Scientist: The target is a regulatory protein from Salmonella enterica.

Target sequence: MNLLQMDMNLLKVLYVLLETGSTGKTAQKLALSPSAVSHALMRLRDALHDPLFRREGNRQIPTPYAQALRDKLTPVFVSLNGGAVWR

Starting minibinder: SEEERRRRTYELFDEIMNELAELVEEIRRGEVEDREEAERRLREKMRRLAIREMGERYGGDPERAAEVAERVFRPLMSVLDLIFERIERHQ

Here is the predicted structure of the unmutated complex.
């Protein structure tokens, strides 16, 4: 299976996880269970062929690819700005 | 409030992802022949979404809707390029 079958809503989970550094906080912000967030991350890893995060001590460190995705996703969320630009 | 603004941002992102999912299905069905056509369809979907979200305040001004849609379209394409490049490399 390739990207054409990836659920694009998983990118929101990735972005919020990059911002919070925590599956628990991500689950809270997105109104998902912690297991749903973990499952979403697993699906993203499979689809993108990248671990996305590596544990280093008691921190989760984004991989270079995950950081690049963050850098590209940030302008999308900034442009949305709660709908201000569209009002 | 900040929480309400964040919630609205996530809701708008969901709408954009729904449009993108629709495009992906069109590609899967063989309706899109090349990248240029995919970009054209996505740009049009973003324009239509912008018109829907702006409501009556901006609903009669297609130039404004196009400007707003382009602000979202451009960075969205950058995300997709990065994803497609990764997938193609690992085929």
């Amino acid at each position: 299976m390739n990207l054409l079958q990836m659920d694009m809503n998983l990118l929101k989970v990735l972005y919020v996880l990059l911002e919070t550094g925590s599956t628990g906080k991500t689950a809270q912000k997105l109104a998902l269970s912690p297991s749903a967030v973990s499952h979403a991350l697993m699906r993203l890893r499979d689809a993108l062929h990248d671990p996305l995060f590596r544990r280093e001590g008691n921190r989760q460190i984004p991989t270079p690819y995950a950081q690049a995705l963050r850098d590209k996703l940030t302008p999308v969320f900034v442009s949305l700005n709660g709908g201000a630009v569209w009002r | 409030s900040e929480e309400e603004r964040r919630r609205r941002t996530y809701e708008l992102f969901d709408e954009i992802m729904n449009e993108l999912a629709e495009l992906v299905e069109e590609i899967r069905r063989g309706e899109v022949e090349d990248r240029e056509e995919a970009e054209r369809r996505l740009r049009e979907k973003m324009r239509r979404l912008a018109i829907r979200e702006m409501g009556e305040r901006y609903g009669g001004d297609p130039e404004r809707a196009a400007e707003v849609a382009e602000r979202v379209f451009r960075p969205l394409m950058s995300v997709l390029d990065l994803i497609f490049e990764r997938i193609e490399r690992h085929q």

Colleague: All structures and binding effects here come from computation, not measurement.

Scientist: The first step is L82A+I83T, in the binder's third helix. L82 rests on target Y65, A68 and L69, and I83 on target M6, L11 and L48. Is the variant worth pursuing for binding?

Colleague: No, it's predicted to bind far worse, with no reliable bound arrangement. Shrinking neighboring hydrophobic side chains probably leaves this patch poorly filled.

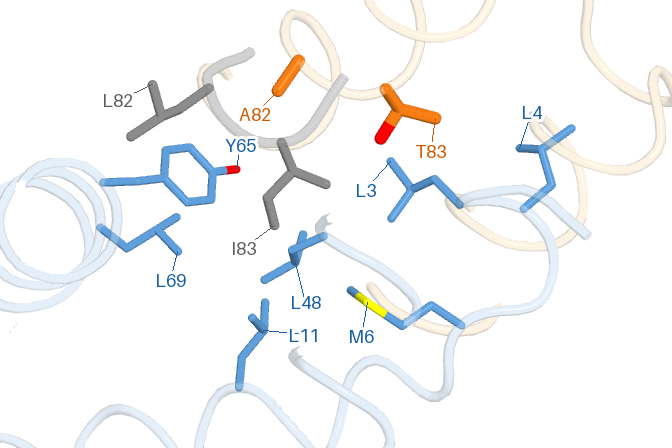
L82A+I83T overlaid on the earlier pose near target L11, L48, Y65 and L69, with old side chains gray, new ones orange and target residues blue. These views use one predicted model apiece and draw its polar contacts as dashes; the text counts only contacts that most of the models share.

Scientist: In the first helix, R5 touches target N81 and G82, while F13 nestles among target L11, K12, V76, F77 and L80. Is R5A+F13V an upgrade over the current lead?

Colleague: No, it's a large predicted downgrade. A5 makes no lasting contact, and V13 meets only target Y15. Valine likely can't fill the ring's space, though R5A may contribute.

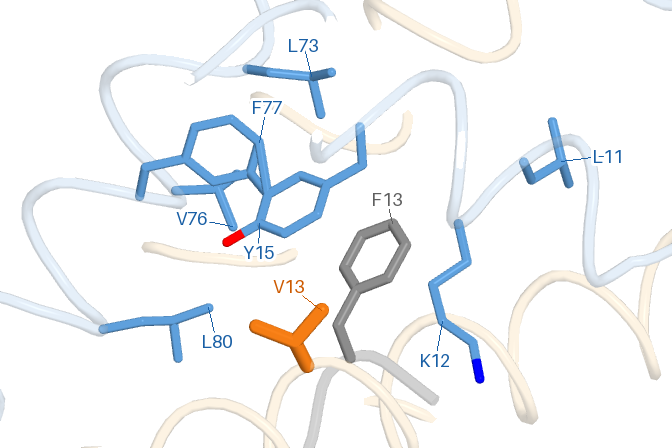
F13V with target L11, K12, Y15, V76, F77 and L80.

Scientist: Binder V24 touches target L4, and binder V72 grazes target S79, L80 and W86. V24I+V72A: keep or toss?

Colleague: Toss; predicted binding worsens. I24 loses target L4 despite being larger, and A72 only skims target V76 and L80. Packing may loosen at either site.

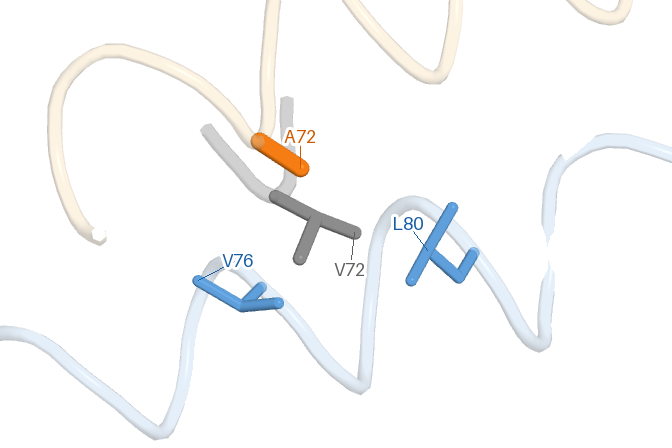
V72A near target V76 and L80, with the old binder overlaid on the new pose.

Scientist: Binder M17 lies against target M8 and N9, and second-helix L49 against target W86. True or false: M17Q+L49Y strengthens binding.

Colleague: False; modelled binding gets weaker. Q17 keeps those neighbors and adds hydrogen bonds to the backbone of target N9, L11 and K12, but Y49 loses target W86. The new bonds may not repay the lost hydrophobic contact and the cost of shedding water.

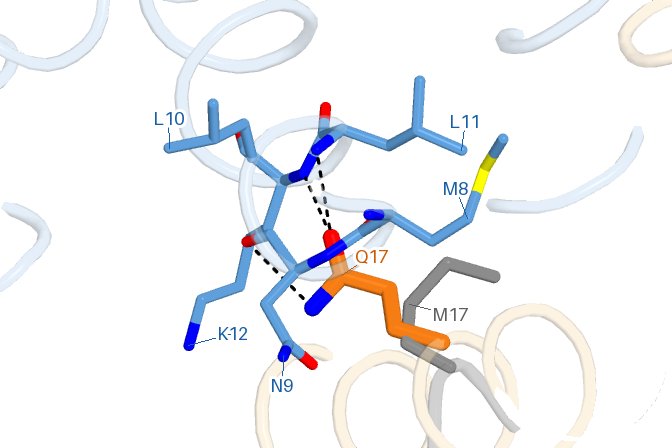
M17Q beside target M8, N9, L11 and K12.

Scientist: Neither E15 in the first helix nor E44 in the second has a steady target contact. Does E15L+E44A retain less affinity than the current lead?

Colleague: No, it's predicted to hold more, and becomes the current lead. Neither new residue engages the target. Elsewhere, binder T9 trades a hydrogen bond to target G82 for one to N81, and binder N18 bonds to target N9. Leucine and alanine suit helices and might steady the binder, but the contacts don't settle the cause.

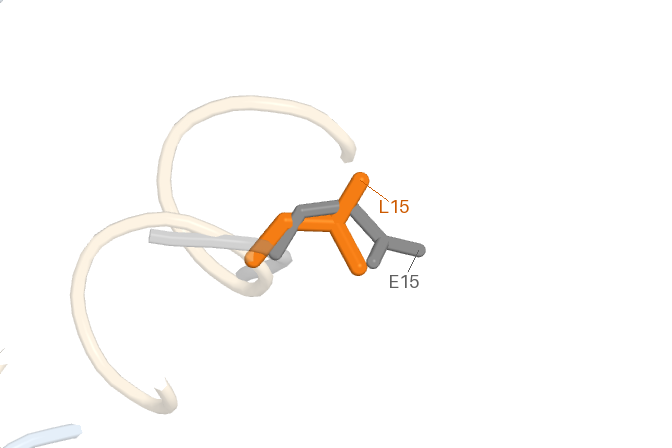
E15L, with no target residue close enough to draw.

Scientist: Binder V24 still touches target L4. Third-helix R86 leans on target L48 and Y65, hydrogen-bonds to the target's H49 backbone and forms a salt bridge with its D50. Is V24A+R86P worth pursuing?

Colleague: No, computed binding is far worse, and no dependable pose emerges. Proline can't supply arginine's polar links and tends to break helices, so I suspect it more than V24A.

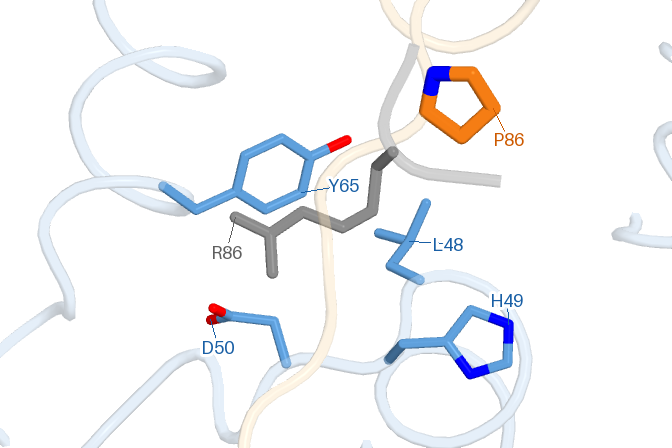
R86P overlaid on the earlier pose, beside target L48, H49, D50 and Y65.

Scientist: In the first helix, L12 contacts target L80 and W86, and L20 contacts target M8. Is L12M+L20Y an upgrade?

Colleague: No, it's a sideways move in the predictions, so the current lead stays. M12 holds only target W86, while Y20 reaches target L3 as well as M8. Gains and losses may cancel.

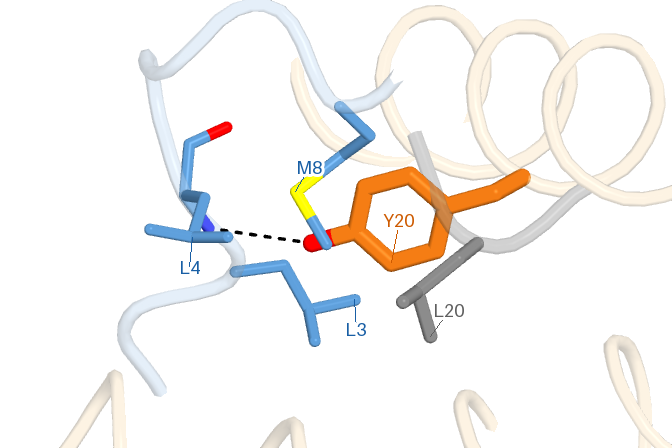
L20Y with target L3, L4 and M8.

Scientist: Second-helix A50 has no stable contact. Binder L82 touches target A68 and L69, with a backbone hydrogen bond to target Y65. A50L+L82F: keep or toss?

Colleague: Keep; predicted binding improves, making this the current lead. L50 reaches target L80, and F82 spreads across target Y65, A68, L69 and K72. Both plausibly bury more hydrophobic surface, so neither gets sole credit.

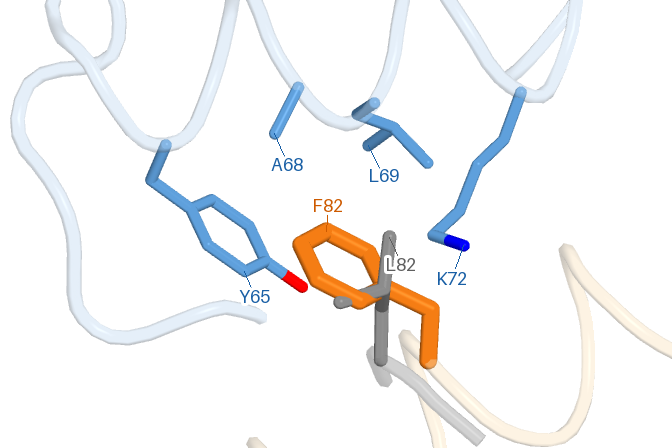
L82F against target Y65, A68, L69 and K72.

Scientist: Binder L12 now touches target L80, and third-helix S78 hydrogen-bonds to target K72. True or false: L12W+S78V strengthens binding.

Colleague: False; expected binding is essentially unchanged, and we leave both edits behind. W12 shifts to target G83 and A84, and V78 rests against target K72 without the bond. Both positions seem accommodating.

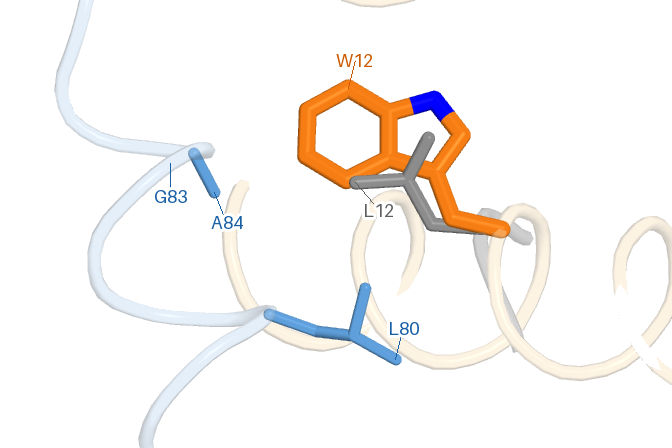
W12 replacing L12, near target L80, G83 and A84.

Scientist: Binder D61, in a loop, has no persistent contact, and H90, near the binder's end, touches target H49. Does D61N+H90N retain less affinity?

Colleague: No, it's predicted to retain about the same, and the current lead stands. N61 brushes target R87, and N90 still meets target H49, apparently without needing a ring.

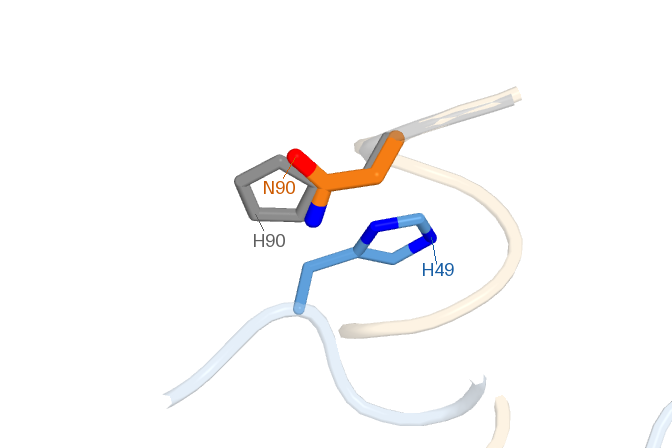
H90N beside target H49.

Scientist: In the third helix, R64 lies on target W86 and F84 on target N2. Is R64Y+F84V worth pursuing?

Colleague: Not for binding; the prediction hardly moves. Y64 hydrogen-bonds to the backbone of target G82, and V84 touches target L3. The target's chain ends may be adaptable enough to accept different partners.

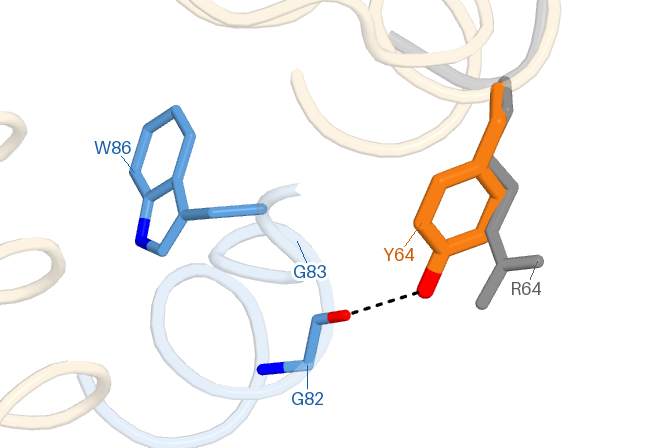
R64Y near target G82, G83 and W86.

Scientist: Binder R64 is still on target W86, and F82 covers target Y65, A68, L69 and K72. Is R64K+F82S an upgrade?

Colleague: No, modelled binding falls sharply. K64 only grazes target V85. S82 hydrogen-bonds to target Y65 and touches K72, but gives up A68 and L69. Position 64 tolerated a change before, so lost hydrophobic bulk at 82 is the likelier cause.

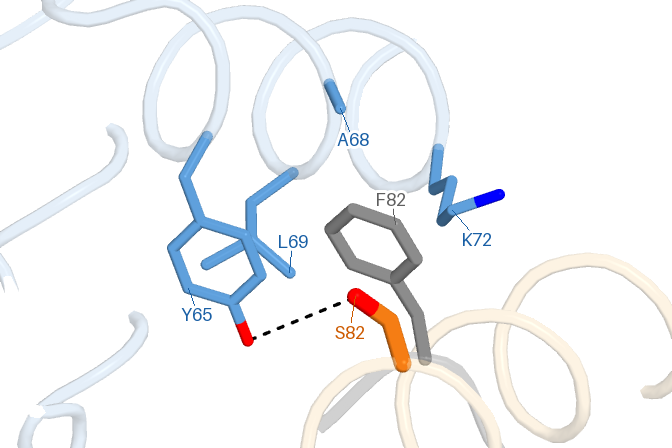
F82S with target Y65, A68, L69 and K72.

Scientist: In the first helix, I16 sits against target L80 and R28 against target L3. I16K+R28Y: keep or toss?

Colleague: Toss; binding is predicted to worsen. K16 scarcely reaches target V76 and L80, and Y28 loses target L3. A charged lysine probably fits this greasy surface less well than isoleucine.

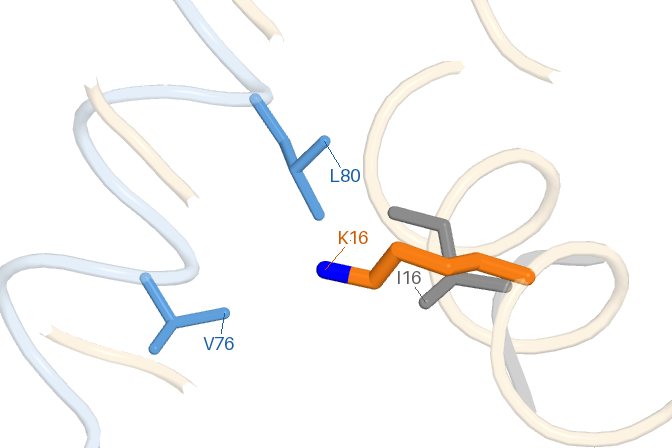
I16K near target V76 and L80.

Scientist: Binder F82 spans target Y65, A68, L69 and K72. Binder R86 touches target Y65, bonds to the target's L48 and H49 backbone and pairs with its D50. True or false: F82Y+R86F strengthens binding.

Colleague: False; computed binding gets much weaker. Y82 keeps the same neighbors. F86 rests on target L48, H49 and Y65, but the hydrogen bonds and salt bridge vanish. That loss probably dominates, although tyrosine's hydroxyl could also cost something.

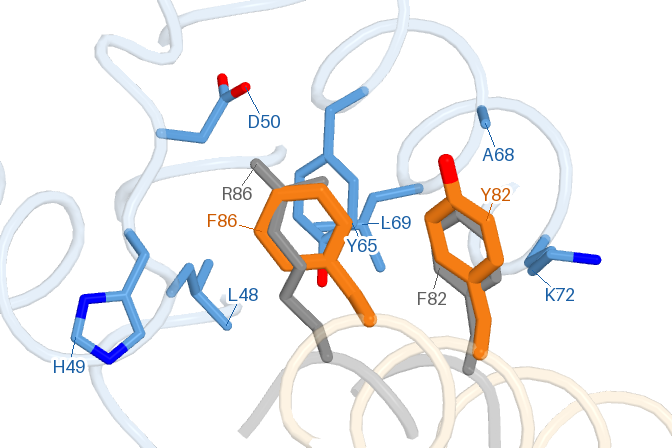
F82Y+R86F with target L48, H49, D50, Y65, A68, L69 and K72.

Scientist: Binder F13 contacts target K12, V76, F77 and L80, while third-helix L76 just brushes target V76. Does F13A+L76F retain less affinity?

Colleague: Yes, it's expected to retain less. A13 keeps only target F77, and F76 still only brushes target V76. As with valine, a small residue at 13 likely leaves a gap, though L76F may share the blame.

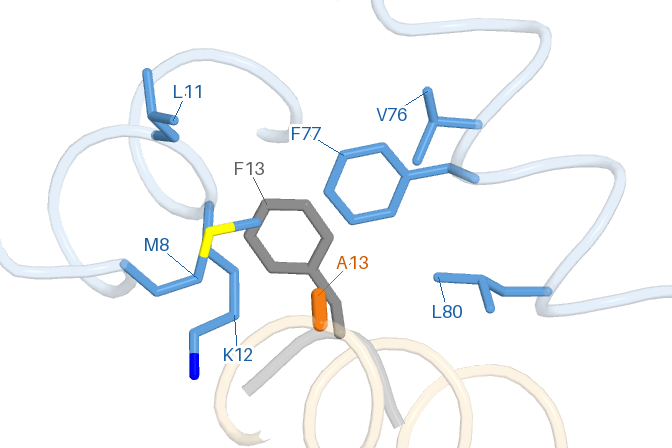
F13A among target K12, V76, F77 and L80.

Scientist: Binder R86 has its links to target L48, H49, D50 and Y65, and the terminal Q91 grazes target Q5. Is R86I+Q91N worth pursuing?

Colleague: No, it's predicted to bind far worse. I86 keeps only target Y65, and N91 has no lasting contact. Every replacement of R86 comes with a steep drop, suggesting that its charge and hydrogen bonds matter.

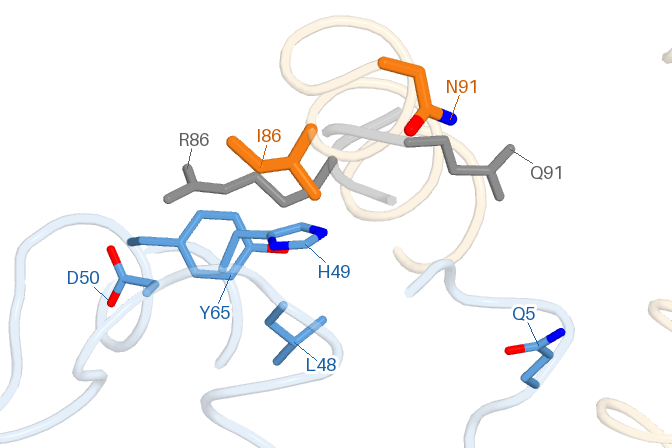
R86I+Q91N near target Q5, L48, H49, D50 and Y65.

Scientist: Binder L50 rests on target L80, and binder L76 skims target V76. Is L50H+L76F an upgrade?

Colleague: No, it's a predicted downgrade. F76 now settles against target V76, but H50 nearly loses target L80. Polar histidine may suit that leucine poorly, or the ring at 76 may crowd its surroundings.

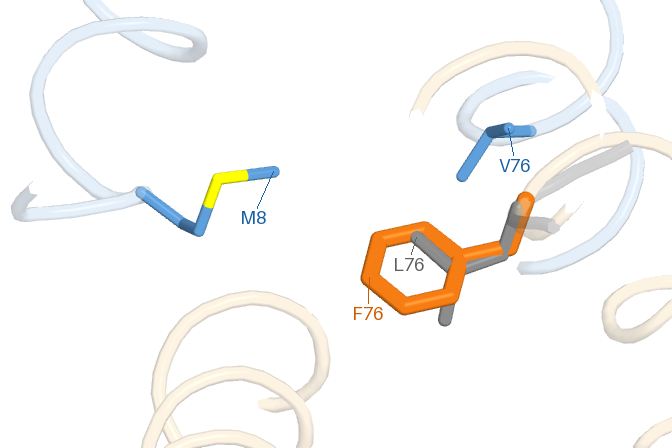
L76F near target M8 and V76.

Scientist: First-helix R8 lightly touches target A84, W86 and R87, and binder F84 meets target N2. R8L+F84N: keep or toss?

Colleague: Either; predicted binding is about the same, so the current lead stays. L8 lies against target A84 and W86, and N84 against target L4. Position 84 again looks undemanding.

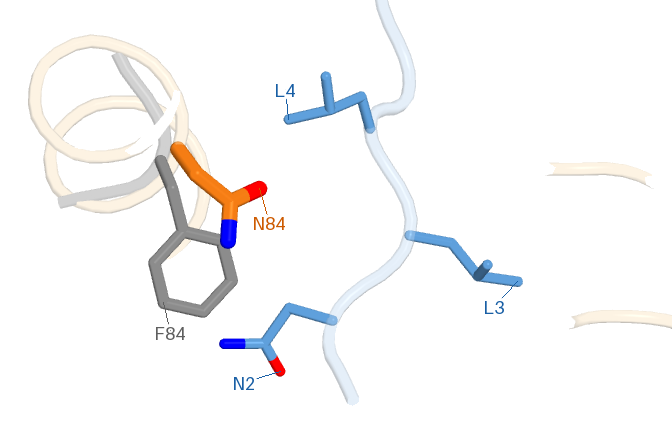
F84N beside target N2, L3 and L4.

Scientist: Binder I16 contacts target L80, and the binder's loop residue G60 grazes target W86. True or false: I16V+G60V strengthens binding.

Colleague: False; modelled binding weakens. V16 still touches target L80, V60 skims target V85 and W86, and binder R64 loses target W86. The shorter side chain at 16 may fit less snugly, or the loop may need glycine's flexibility.

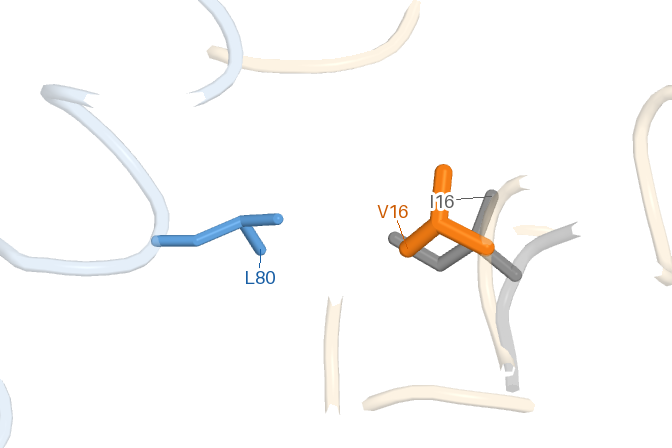
I16V beside target L80.

Scientist: Which design comes out best overall?

Colleague: The one carrying E15L+E44A+A50L+L82F. It's predicted to bind far better than the start, with a confidently modelled interface.

Final sequence: SEEERRRRTYELFDLIMNELAELVEEIRRGEVEDREEAERRLRAKMRRLLIREMGERYGGDPERAAEVAERVFRPLMSVLDFIFERIERHQ

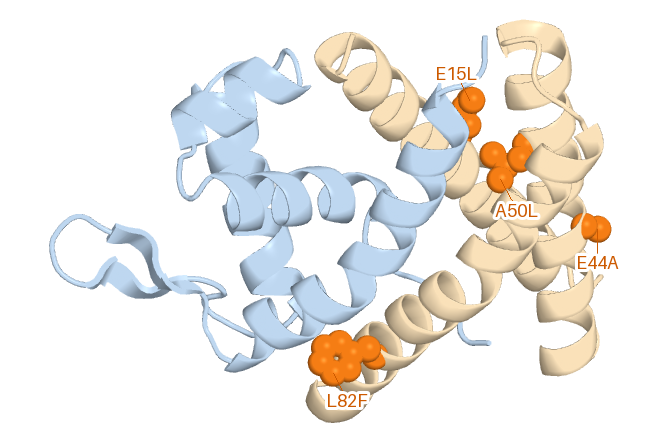
The final complex, with the target pale blue, the binder pale orange and side chains that differ from the start as orange spheres.

Scientist: What does this target want from a binder?

Colleague: The predictions favor broad hydrophobic packing alongside a charged anchor, though paired edits make each position's role an inference. In the binder, they favor an aromatic ring at 13 against target V76, F77 and L80, with isoleucine at 16 and leucine at 50 also covering target L80. Phenylalanine at 82 covers target Y65, A68 and L69, and isoleucine at 83 meets target L11 and L48. Position 86 suits arginine, which reaches target D50 and the nearby backbone.

Uncharged, helix-friendly residues at binder 15 and 44 may help indirectly, while 12, 78, 84 and 90 look tolerant. The predictions argue against shrinking 13, 16, 82 or 83, trading hydrophobic contacts at 16, 17, 50 or 82 for polar ones, and putting proline or a hydrophobic residue at 86.